The target is a P27 family phage terminase small subunit from Vibrio cholerae. The site was a largely helical surface with flanking loops, and the binder was a nanobody, numbered sequentially here rather than by an antibody scheme.

Target sequence: MAKITAISSLENAPKTMEKHQIITGFYKELLQACEHIKTVTESDRIAAMMIAEQYFIYRHAFLSLFDQETGQPMVTYERIGDNGEPIIKPNPAIKVVDDTNKRIMAGLEQMGLTPKARKQVEKLEAEKESALLKFLKGD

Starting nanobody: QVQLVESGGALVQPGGSLRLSCAASGFTLGFYEMRWYRQAPGKEREWVAGMGPLGVSTSYEDSVKGRFTISRDDARNTVYLQMNSLKPEDTAVYYCNVWDLPDYWGQGTQVTVSS

Predicted complex (target, then binder):
Amino acid sequence: MAKITAISSLENAPKTMEKHQIITGFYKELLQACEHIKTVTESDRIAAMMIAEQYFIYRHAFLSLFDQETGQPMVTYERIGDNGEPIIKPNPAIKVVDDTNKRIMAGLEQMGLTPKARKQVEKLEAEKESALLKFLKGD
Amino acid sequence: QVQLVESGGALVQPGGSLRLSCAASGFTLGFYEMRWYRQAPGKEREWVAGMGPLGVSTSYEDSVKGRFTISRDDARNTVYLQMNSLKPEDTAVYYCNVWDLPDYWGQGTQVTVSS
């Protein structure tokens, strides 16, 4: 079993994280989650990397929705229309956040890591253990 | 308006326990990195605990390891800091922050540990 490294605290982490640090951090957390419920397969590692790439996009898109100095949402922007009039448009990052969120959730479900999926696995493992105990006792 | 609101601070005796809450409003947090900080009178704000975007990876400042536990409740869109075996040196205003949004600090919640 590979060792799982916790994502570092803000005080001990780089203030500006690079792409590979964000992807690697999420990838490792995904594998840590898997190790709690199953033996990690090579298919799990491939899936975890793909999901971690979606997380990188998600994180950057989500953070771009906020003014970094004030924390205020920037969910719209203004452009100048063909006649010189102001036009208010939704920030394109909103759709990126939604799409990547859906892709990450789908991937977590396939790996058994959503809360719903984890509860189902835990239920099945409890039922297996109970049945094994009955068998060992001669029930 | 996106807001993170800290609550649960109180006056408590040494050895006591408290659970702090950080509730999000105005959005669903999704996959967020969460950190708790504290600031004692006359001192700089310092990091206390952190949690990764899946809620699985956690880390703690050395003086609170084993006493404090960070957790999350996705159904309530809330993150918690369970503080056990409280000591007078834990007295501070506690703040939460998501993805370390720069210069965004709320009022926090006051924890006072005193006889």
């Amino acid at each position: 079993m590979a060792k799982i490294t916790a994502i570092s605290s803000l005080e001990n982490a780089p203030k500006t994280m690079e792409k590979h640090q964000i992807i690697t951090g999420f990838y490792k957390e995904l594998l840590q989650a898997c190790e709690h419920i199953k033996t990690v397969t090579e298919s799990d590692r491939i899936a975890a990397m793909m999901i971690a790439e979606q997380y990188f996009i998600y994180r950057h898109a989500f953070l771009s929705l906020f003014d970094q100095e004030t924390g205020q949402p920037m969910v719209t922007y203004e452009r100048i229309g063909d006649n010189g009039e102001p036009i208010i448009k939704p920030n394109p990052a909103i759709k990126v956040v939604d799409d990547t969120n859906k892709r990450i959730m789908a991937g977590l479900e396939q790996m058994g890591l959503t809360p719903k999926a984890r509860k189902q696995v835990e239920k099945l493992e409890a039922e297996k253990e109970s049945a094994l105990l009955k068998f060992l006792k001669g029930d | 308006q996106v807001q993170l609101v800290e609550s649960g601070g109180a006056l408590v005796q040494p050895g006591g326990s408290l659970r702090l809450s950080c509730a999000a409003s105005g959005f669903t947090l999704g996959f967020y990195e969460m950190r708790w900080y504290r600031q004692a009178p006359g001192k700089e704000r310092e990091w206390v605990a952190g949690m990764g975007p899946l809620g699985v990876s956690t880390s703690y400042e050395d003086s609170v390891k084993g006493r404090f536990t960070i957790s999350r409740d996705d159904a309530r869109n809330t993150v918690y800091l369970q503080m056990n075996s409280l000591k007078p040196e834990d007295t501070a205003v506690y703040y939460c922050n998501v993805w370390d949004l720069p210069d965004y600090w709320g009022q926090g919640t006051q924890v006072t540990v005193s006889s």

All structures and binding outcomes below came from prediction, not measurement. Each step made swaps in the nanobody and was compared with the parent sequence, meaning the best design up to then.

Step 1 was Pro53Ile + Tyr104Gln. Pro53 in CDR2 had rested against target Phe26 and Tyr55, while Tyr104 in CDR3 grazed target Gly71. The pair was expected to weaken the complex greatly. No reliable binding arrangement emerged, and neither swap could be blamed individually.

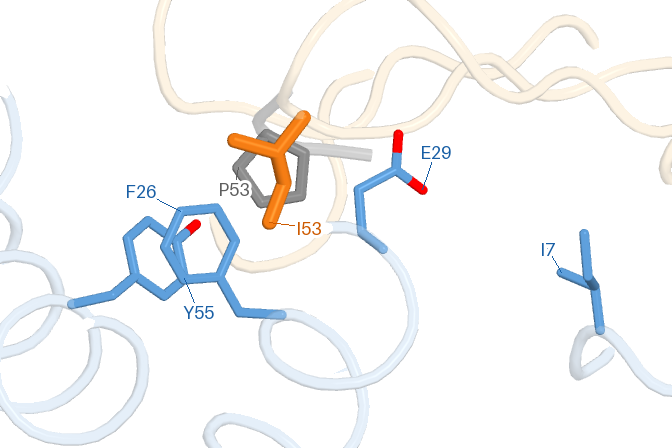
Pro53Ile near target Phe26, Glu29 and Tyr55, with the old side chain gray, the new one orange and target residues blue. Throughout, dashed lines are the polar contacts of just the one model drawn; a bond that most other predictions lack is treated as absent in the text.

Step 2, Asp103Gly, changed a CDR3 residue that brushed target Glu69. The interface was predicted to bind better, and this became the parent sequence. Gly103 only skimmed target Thr70, so the benefit may have come from removing a negative charge near a glutamate.

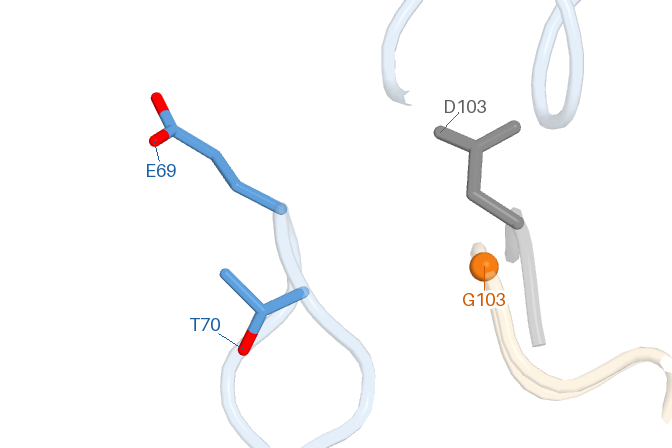
Asp103Gly beside target Glu69 and Thr70.

Step 3 was Gly52Leu + Asp100Glu. Gly52 in CDR2 had lightly touched target Glu29, and Asp100 in CDR3 lay against target Pro14. This form gripped far less tightly in the model, with no credible placement. Both swaps added bulk, so either could have caused crowding.

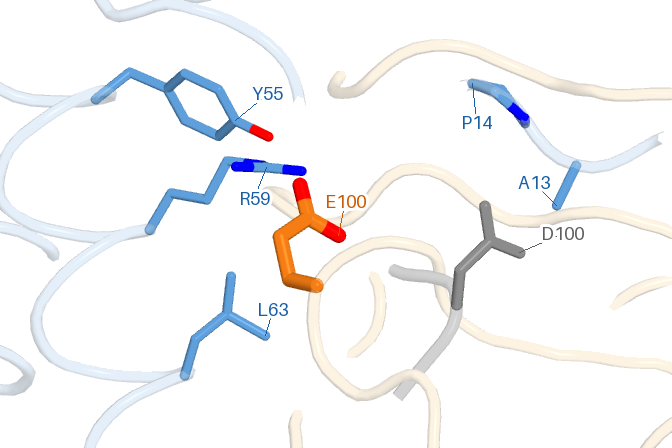
Asp100Glu, laid onto the earlier design's pose, near target Pro14, Tyr55 and Arg59.

Step 4, Leu54Trp, replaced a CDR2 leucine nestled among target Phe26, Glu29, Leu30 and Leu108, with a backbone hydrogen bond to Glu29. Predicted association was strongly disfavored. The nanobody found no dependable position, probably because the indole was too big for that mostly hydrophobic pocket.

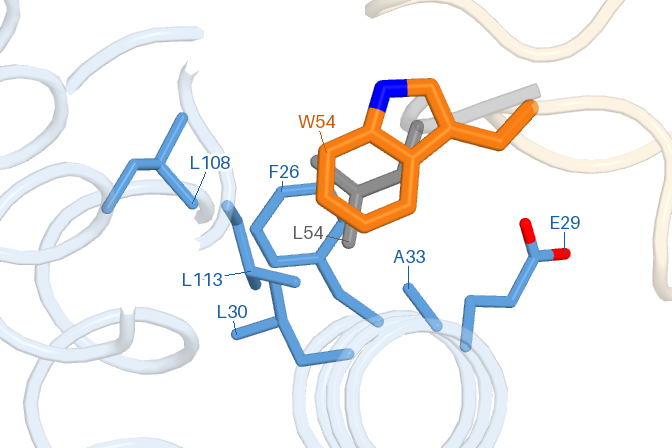
Leu54Trp among target Phe26, Glu29, Leu30 and Leu108.

Step 5 was Phe31Leu in CDR1. Phe31 had contacted target Tyr55, Tyr58, Asn101, Ile104, Met105 and Leu108, and its backbone hydrogen-bonded to Tyr58. The swap was expected to weaken the complex. Leucine reached only Tyr58 and Ile104, apparently underfilling the pocket. New contacts elsewhere, including a salt bridge from binder Asp100 to target Arg59, did not compensate.

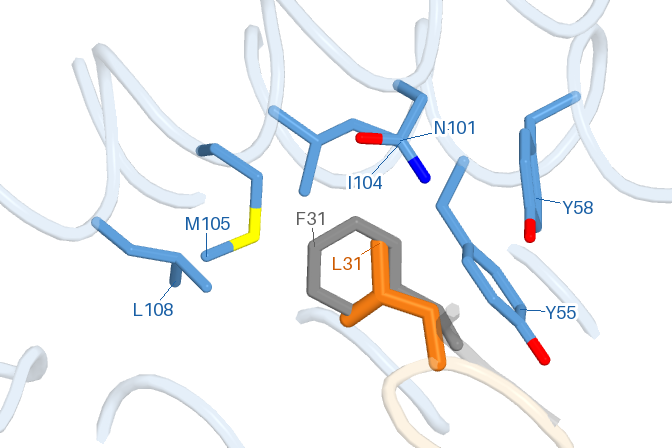
Phe31Leu among target Tyr55, Tyr58, Ile104, Met105 and Leu108.

Step 6, Leu54His + Leu101Tyr, changed the same pocket leucine and a CDR3 leucine lying on target Leu63 and Phe66. The modelled interface bound far worse, with no trustworthy arrangement. A polar histidine may have suited the greasy pocket poorly, but the tyrosine could also have been responsible.

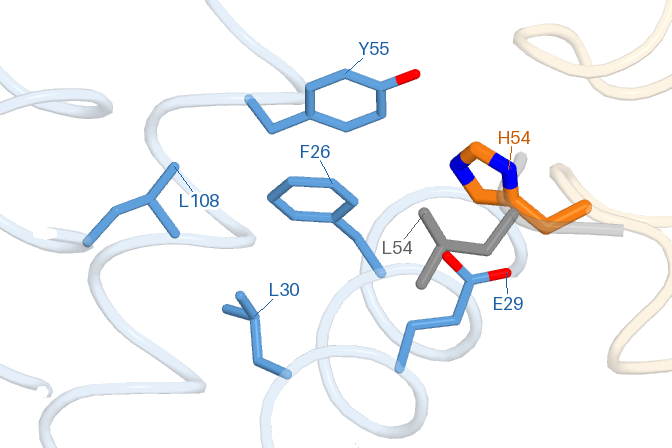
Leu54His near target Phe26, Glu29, Leu30 and Leu108.

Step 7 was Tyr32Ile + Trp99Asp. Tyr32 in CDR1 had no consistent contact, whereas Trp99 in CDR3 hydrogen-bonded to target Tyr55 and covered Tyr58, Arg59, Phe62 and Leu63. This form was predicted to grip more tightly and became the parent sequence.

Ile32 settled against target Tyr58 and Phe62, and Asp99 formed a salt bridge with target Arg59. The nanobody shifted, bringing its Met51, Val56 and Arg72 to target Glu122, Val121 and Lys119, respectively. The swaps plausibly divided the tryptophan's territory, one covering the aromatics and the other pairing with the charge.

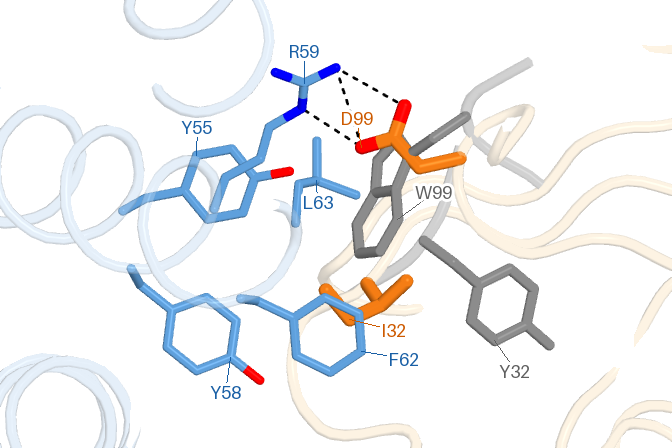
Tyr32Ile + Trp99Asp beside target Tyr58, Arg59 and Phe62.

Step 8 was Gly30Leu + Asp99Val. Gly30 in CDR1 had grazed target Tyr58, and Asp99 held the salt bridge. Computed association was heavily disfavored. Val99 merely brushed target Arg59 and Leu63, and as the nanobody moved, the backbone hydrogen bond to target Tyr58 passed from Phe31 to Leu30. Losing the charge pair probably hurt, though that was not isolated.

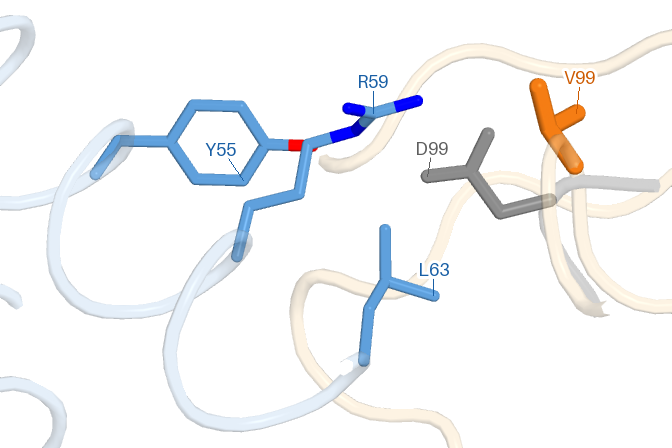
Asp99Val near target Tyr55, Arg59 and Leu63.

Step 9, Val98Tyr, enlarged a CDR3 residue resting on target Phe62. It was expected to leave the complex about as strong, and the parent sequence stayed. Tyrosine reached both Phe62 and Phe66 on the target in a shifted pose, but the extra contact brought no evident gain.

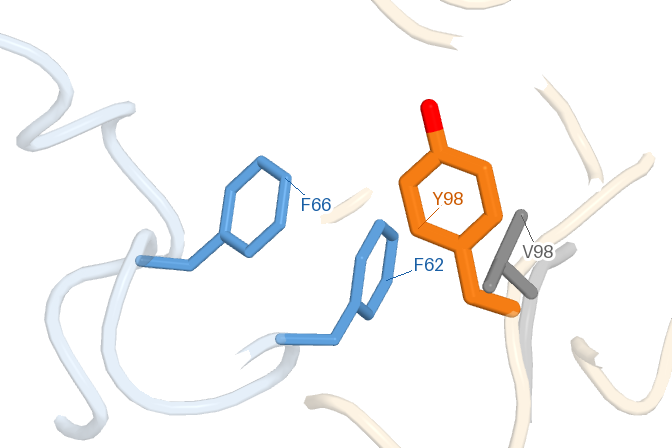
Val98Tyr beside target Phe62 and Phe66.

Step 10 was Leu101Lys, at a leucine then sitting against target Phe66. The interface was predicted to bind worse. Lysine only skimmed target Gln68, and the nanobody moved. Although binder Glu33 gained bonds to target Tyr55 and Arg59, giving up hydrophobic cover on Phe66 seemed to cost more.

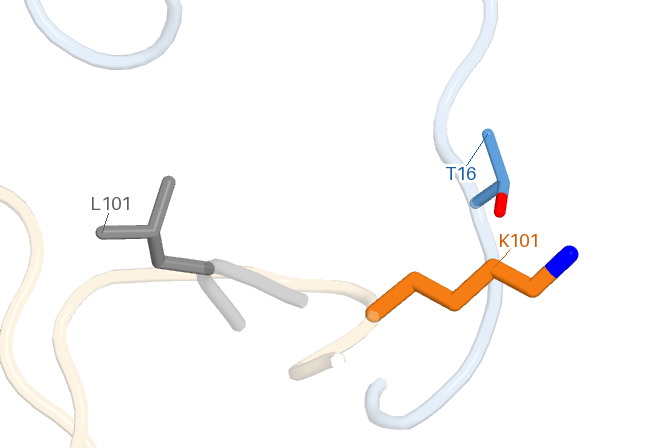
Leu101Lys with target Thr16, the old binder laid onto the new pose.

Step 11 was Gly55His + Val56Tyr in CDR2. Both old backbones had hydrogen-bonded to target Glu29, and Val56 also lay against Glu29, Gln32, Ala33 and Val121. This form gripped less tightly in the model. Tyr56 added contacts with target Glu122 and Glu125 and bonded to the backbone of Glu29 and Ala33, while His55 grazed Glu122. However, binder positions 54 to 56 lost their own backbone bonds to Glu29, which likely mattered more.

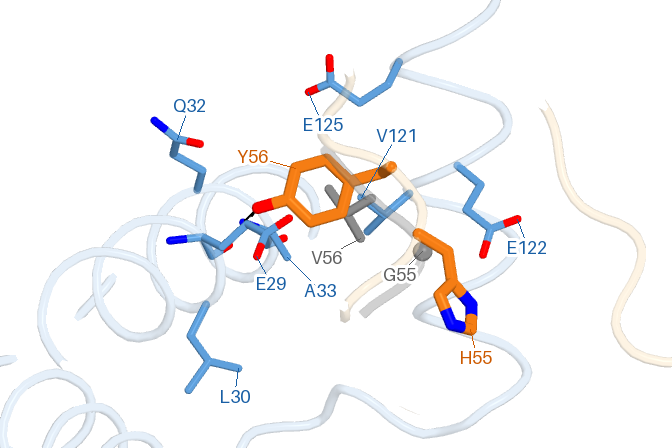
Gly55His + Val56Tyr near target Glu29, Ala33, Glu122 and Glu125.

Step 12, Val56His + Tyr104Asn, changed that valine and the tyrosine now resting on target Gly71. Predicted association was strongly disfavored. His56 kept its backbone bond to target Glu29 but lost Gln32 and Val121, and Asn104 hardly reached Gly71. The pose moved, and reduced packing at either position could have contributed.

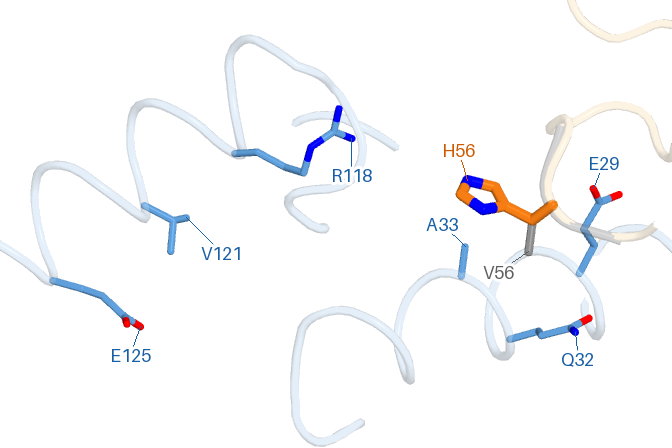
Val56His near target Glu29, Gln32, Ala33 and Val121.

Step 13 was Ile32Phe + Asp99Trp, replacing the isoleucine on target Tyr58 and Phe62 and the aspartate paired with target Arg59. The swaps were expected to weaken the complex greatly. Phe32 kept only Phe62, while Trp99 lay against target Ala13, Pro14, Met17 and Arg59 with no salt bridge. Two large rings may have been hard to accommodate, as the nanobody shifted.

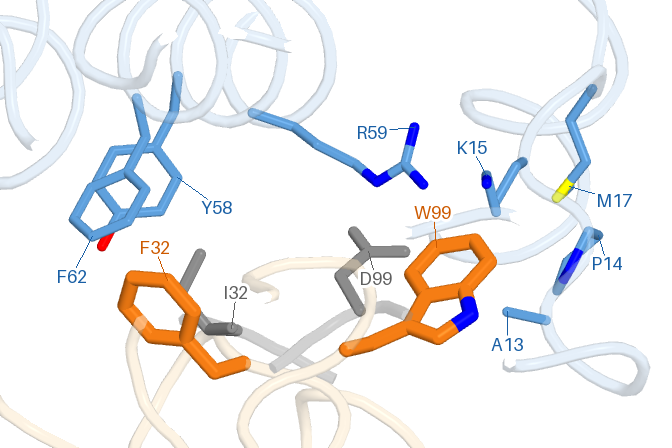
Ile32Phe + Asp99Trp near target Pro14, Met17, Arg59 and Phe62.

Step 14 made Ile32Phe alone, again at the contact with target Tyr58 and Phe62. The modelled interface bound far worse. Phenylalanine touched both partners, but the nanobody was displaced: its Phe31 backbone bond moved from target Tyr58 to Tyr55, and its Met51 and Val56 left target Glu122 and Val121. Since tyrosine had also been here in a lower-ranked design, this spot seemed to prefer a compact side chain.

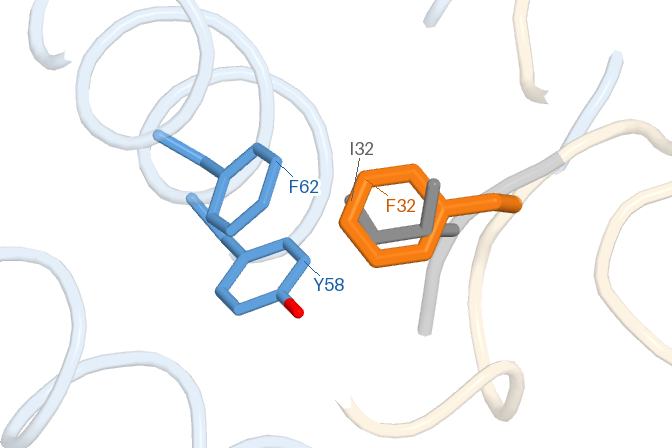
Ile32Phe beside target Tyr58 and Phe62.

Step 15, Phe31Ala + Leu54Tyr, changed both pocket residues, whose contacts met at target Leu108. This form was predicted to grip much less tightly. Ala31 retained only target Tyr55 and Tyr58. Tyr54 left its own pocket for target Asn101, Ile104, Met105 and Leu108, and binder residues 54 to 56 lost their backbone bonds to target Glu29. Filling the vacated space apparently pulled CDR2 out of place.

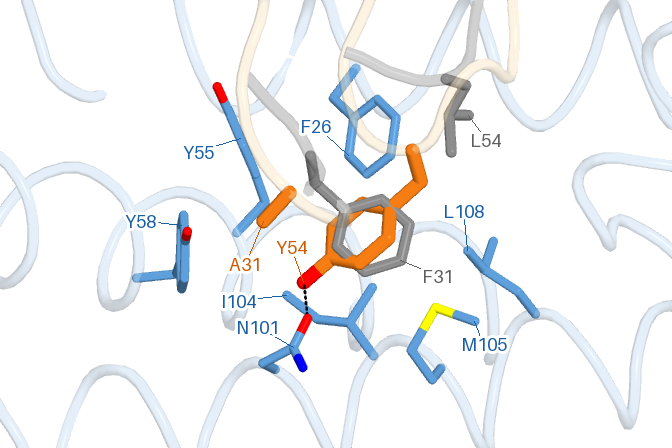
Phe31Ala + Leu54Tyr among target Phe26, Tyr58, Asn101 and Leu108.

Step 16 was Gly50Ser + Val98Tyr. Gly50 in CDR2 had no lasting contact, and Val98 rested on target Phe62. Computed association was favored, making this the parent sequence. Tyr98 again spanned target Phe62 and Phe66, while Ser50 just brushed target Pro14. In the shifted pose, binder Arg35 and Trp47 met Pro14 and binder Phe27 met target Leu65, though Ile32 left target Tyr58. Because Val98Tyr alone had been neutral, the serine probably tipped the balance, by itself or together with the tyrosine.

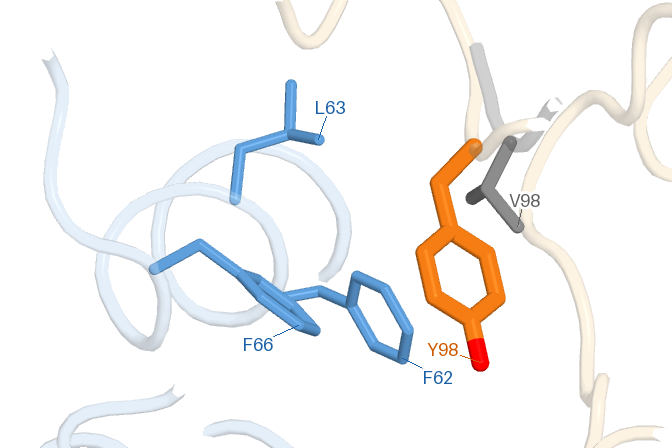
Val98Tyr near target Phe62, Leu63 and Phe66.

Step 17, Arg35Ser, shortened the CDR1 residue lying against target Pro14. It was expected to weaken the complex. Serine made no steady contact, and as the nanobody moved, its Trp47 also lost Pro14 and its Tyr98 lost target Phe66. The long arginine may have helped hold the pose.

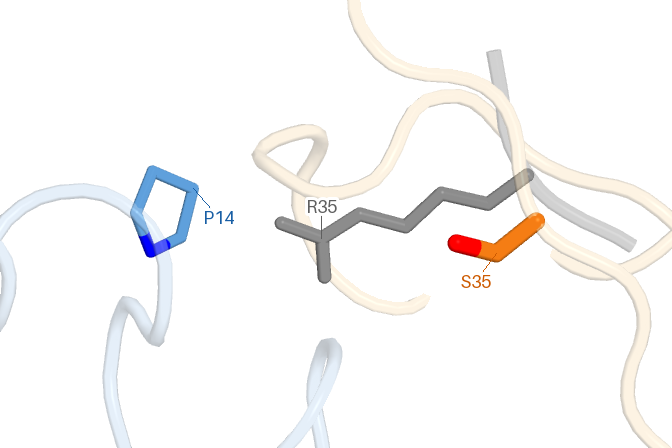
Arg35Ser beside target Pro14.

The best design was therefore the one from step 16, carrying Tyr32Ile + Gly50Ser + Val98Tyr + Trp99Asp + Asp103Gly. It was predicted to bind far better than the start, with a confidently modelled interface.

Final nanobody: QVQLVESGGALVQPGGSLRLSCAASGFTLGFIEMRWYRQAPGKEREWVASMGPLGVSTSYEDSVKGRFTISRDDARNTVYLQMNSLKPEDTAVYYCNYDDLPGYWGQGTQVTVSS

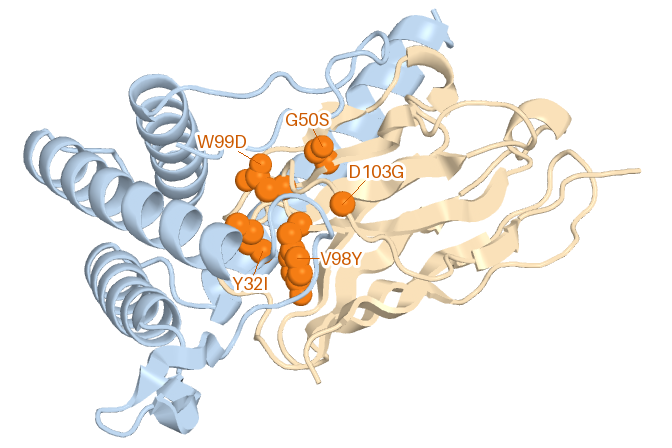
The whole final complex, with the target pale blue, the binder pale orange and side chains that differ from the start as orange spheres.

Overall, the predictions favored two well-fitted hydrophobic anchors on the binder: phenylalanine at 31, between target Tyr58, Ile104, Met105 and Leu108, and leucine at 54, against target Phe26, Leu30 and Leu108. They also favored keeping Gly55 and Val56, with the CDR2 backbone hydrogen-bonded to target Glu29.

Around target Arg59, they favored aspartate at binder position 99 together with a compact isoleucine at 32. Binder Leu101, joined by Tyr98, covered the target's hydrophobic Phe62, Leu63 and Phe66 patch. At the edges, the preferred binder had Arg35 and Ser50 by target Pro14, and glycine rather than an acid at 103, near target Glu69.

The things to avoid, going by the predictions, were shrinking position 31, putting rings at 32 or 54, placing lysine at 101 and shortening Arg35. Extra contacts were no guarantee of a gain, especially when the backbone bonds to target Glu29 were lost.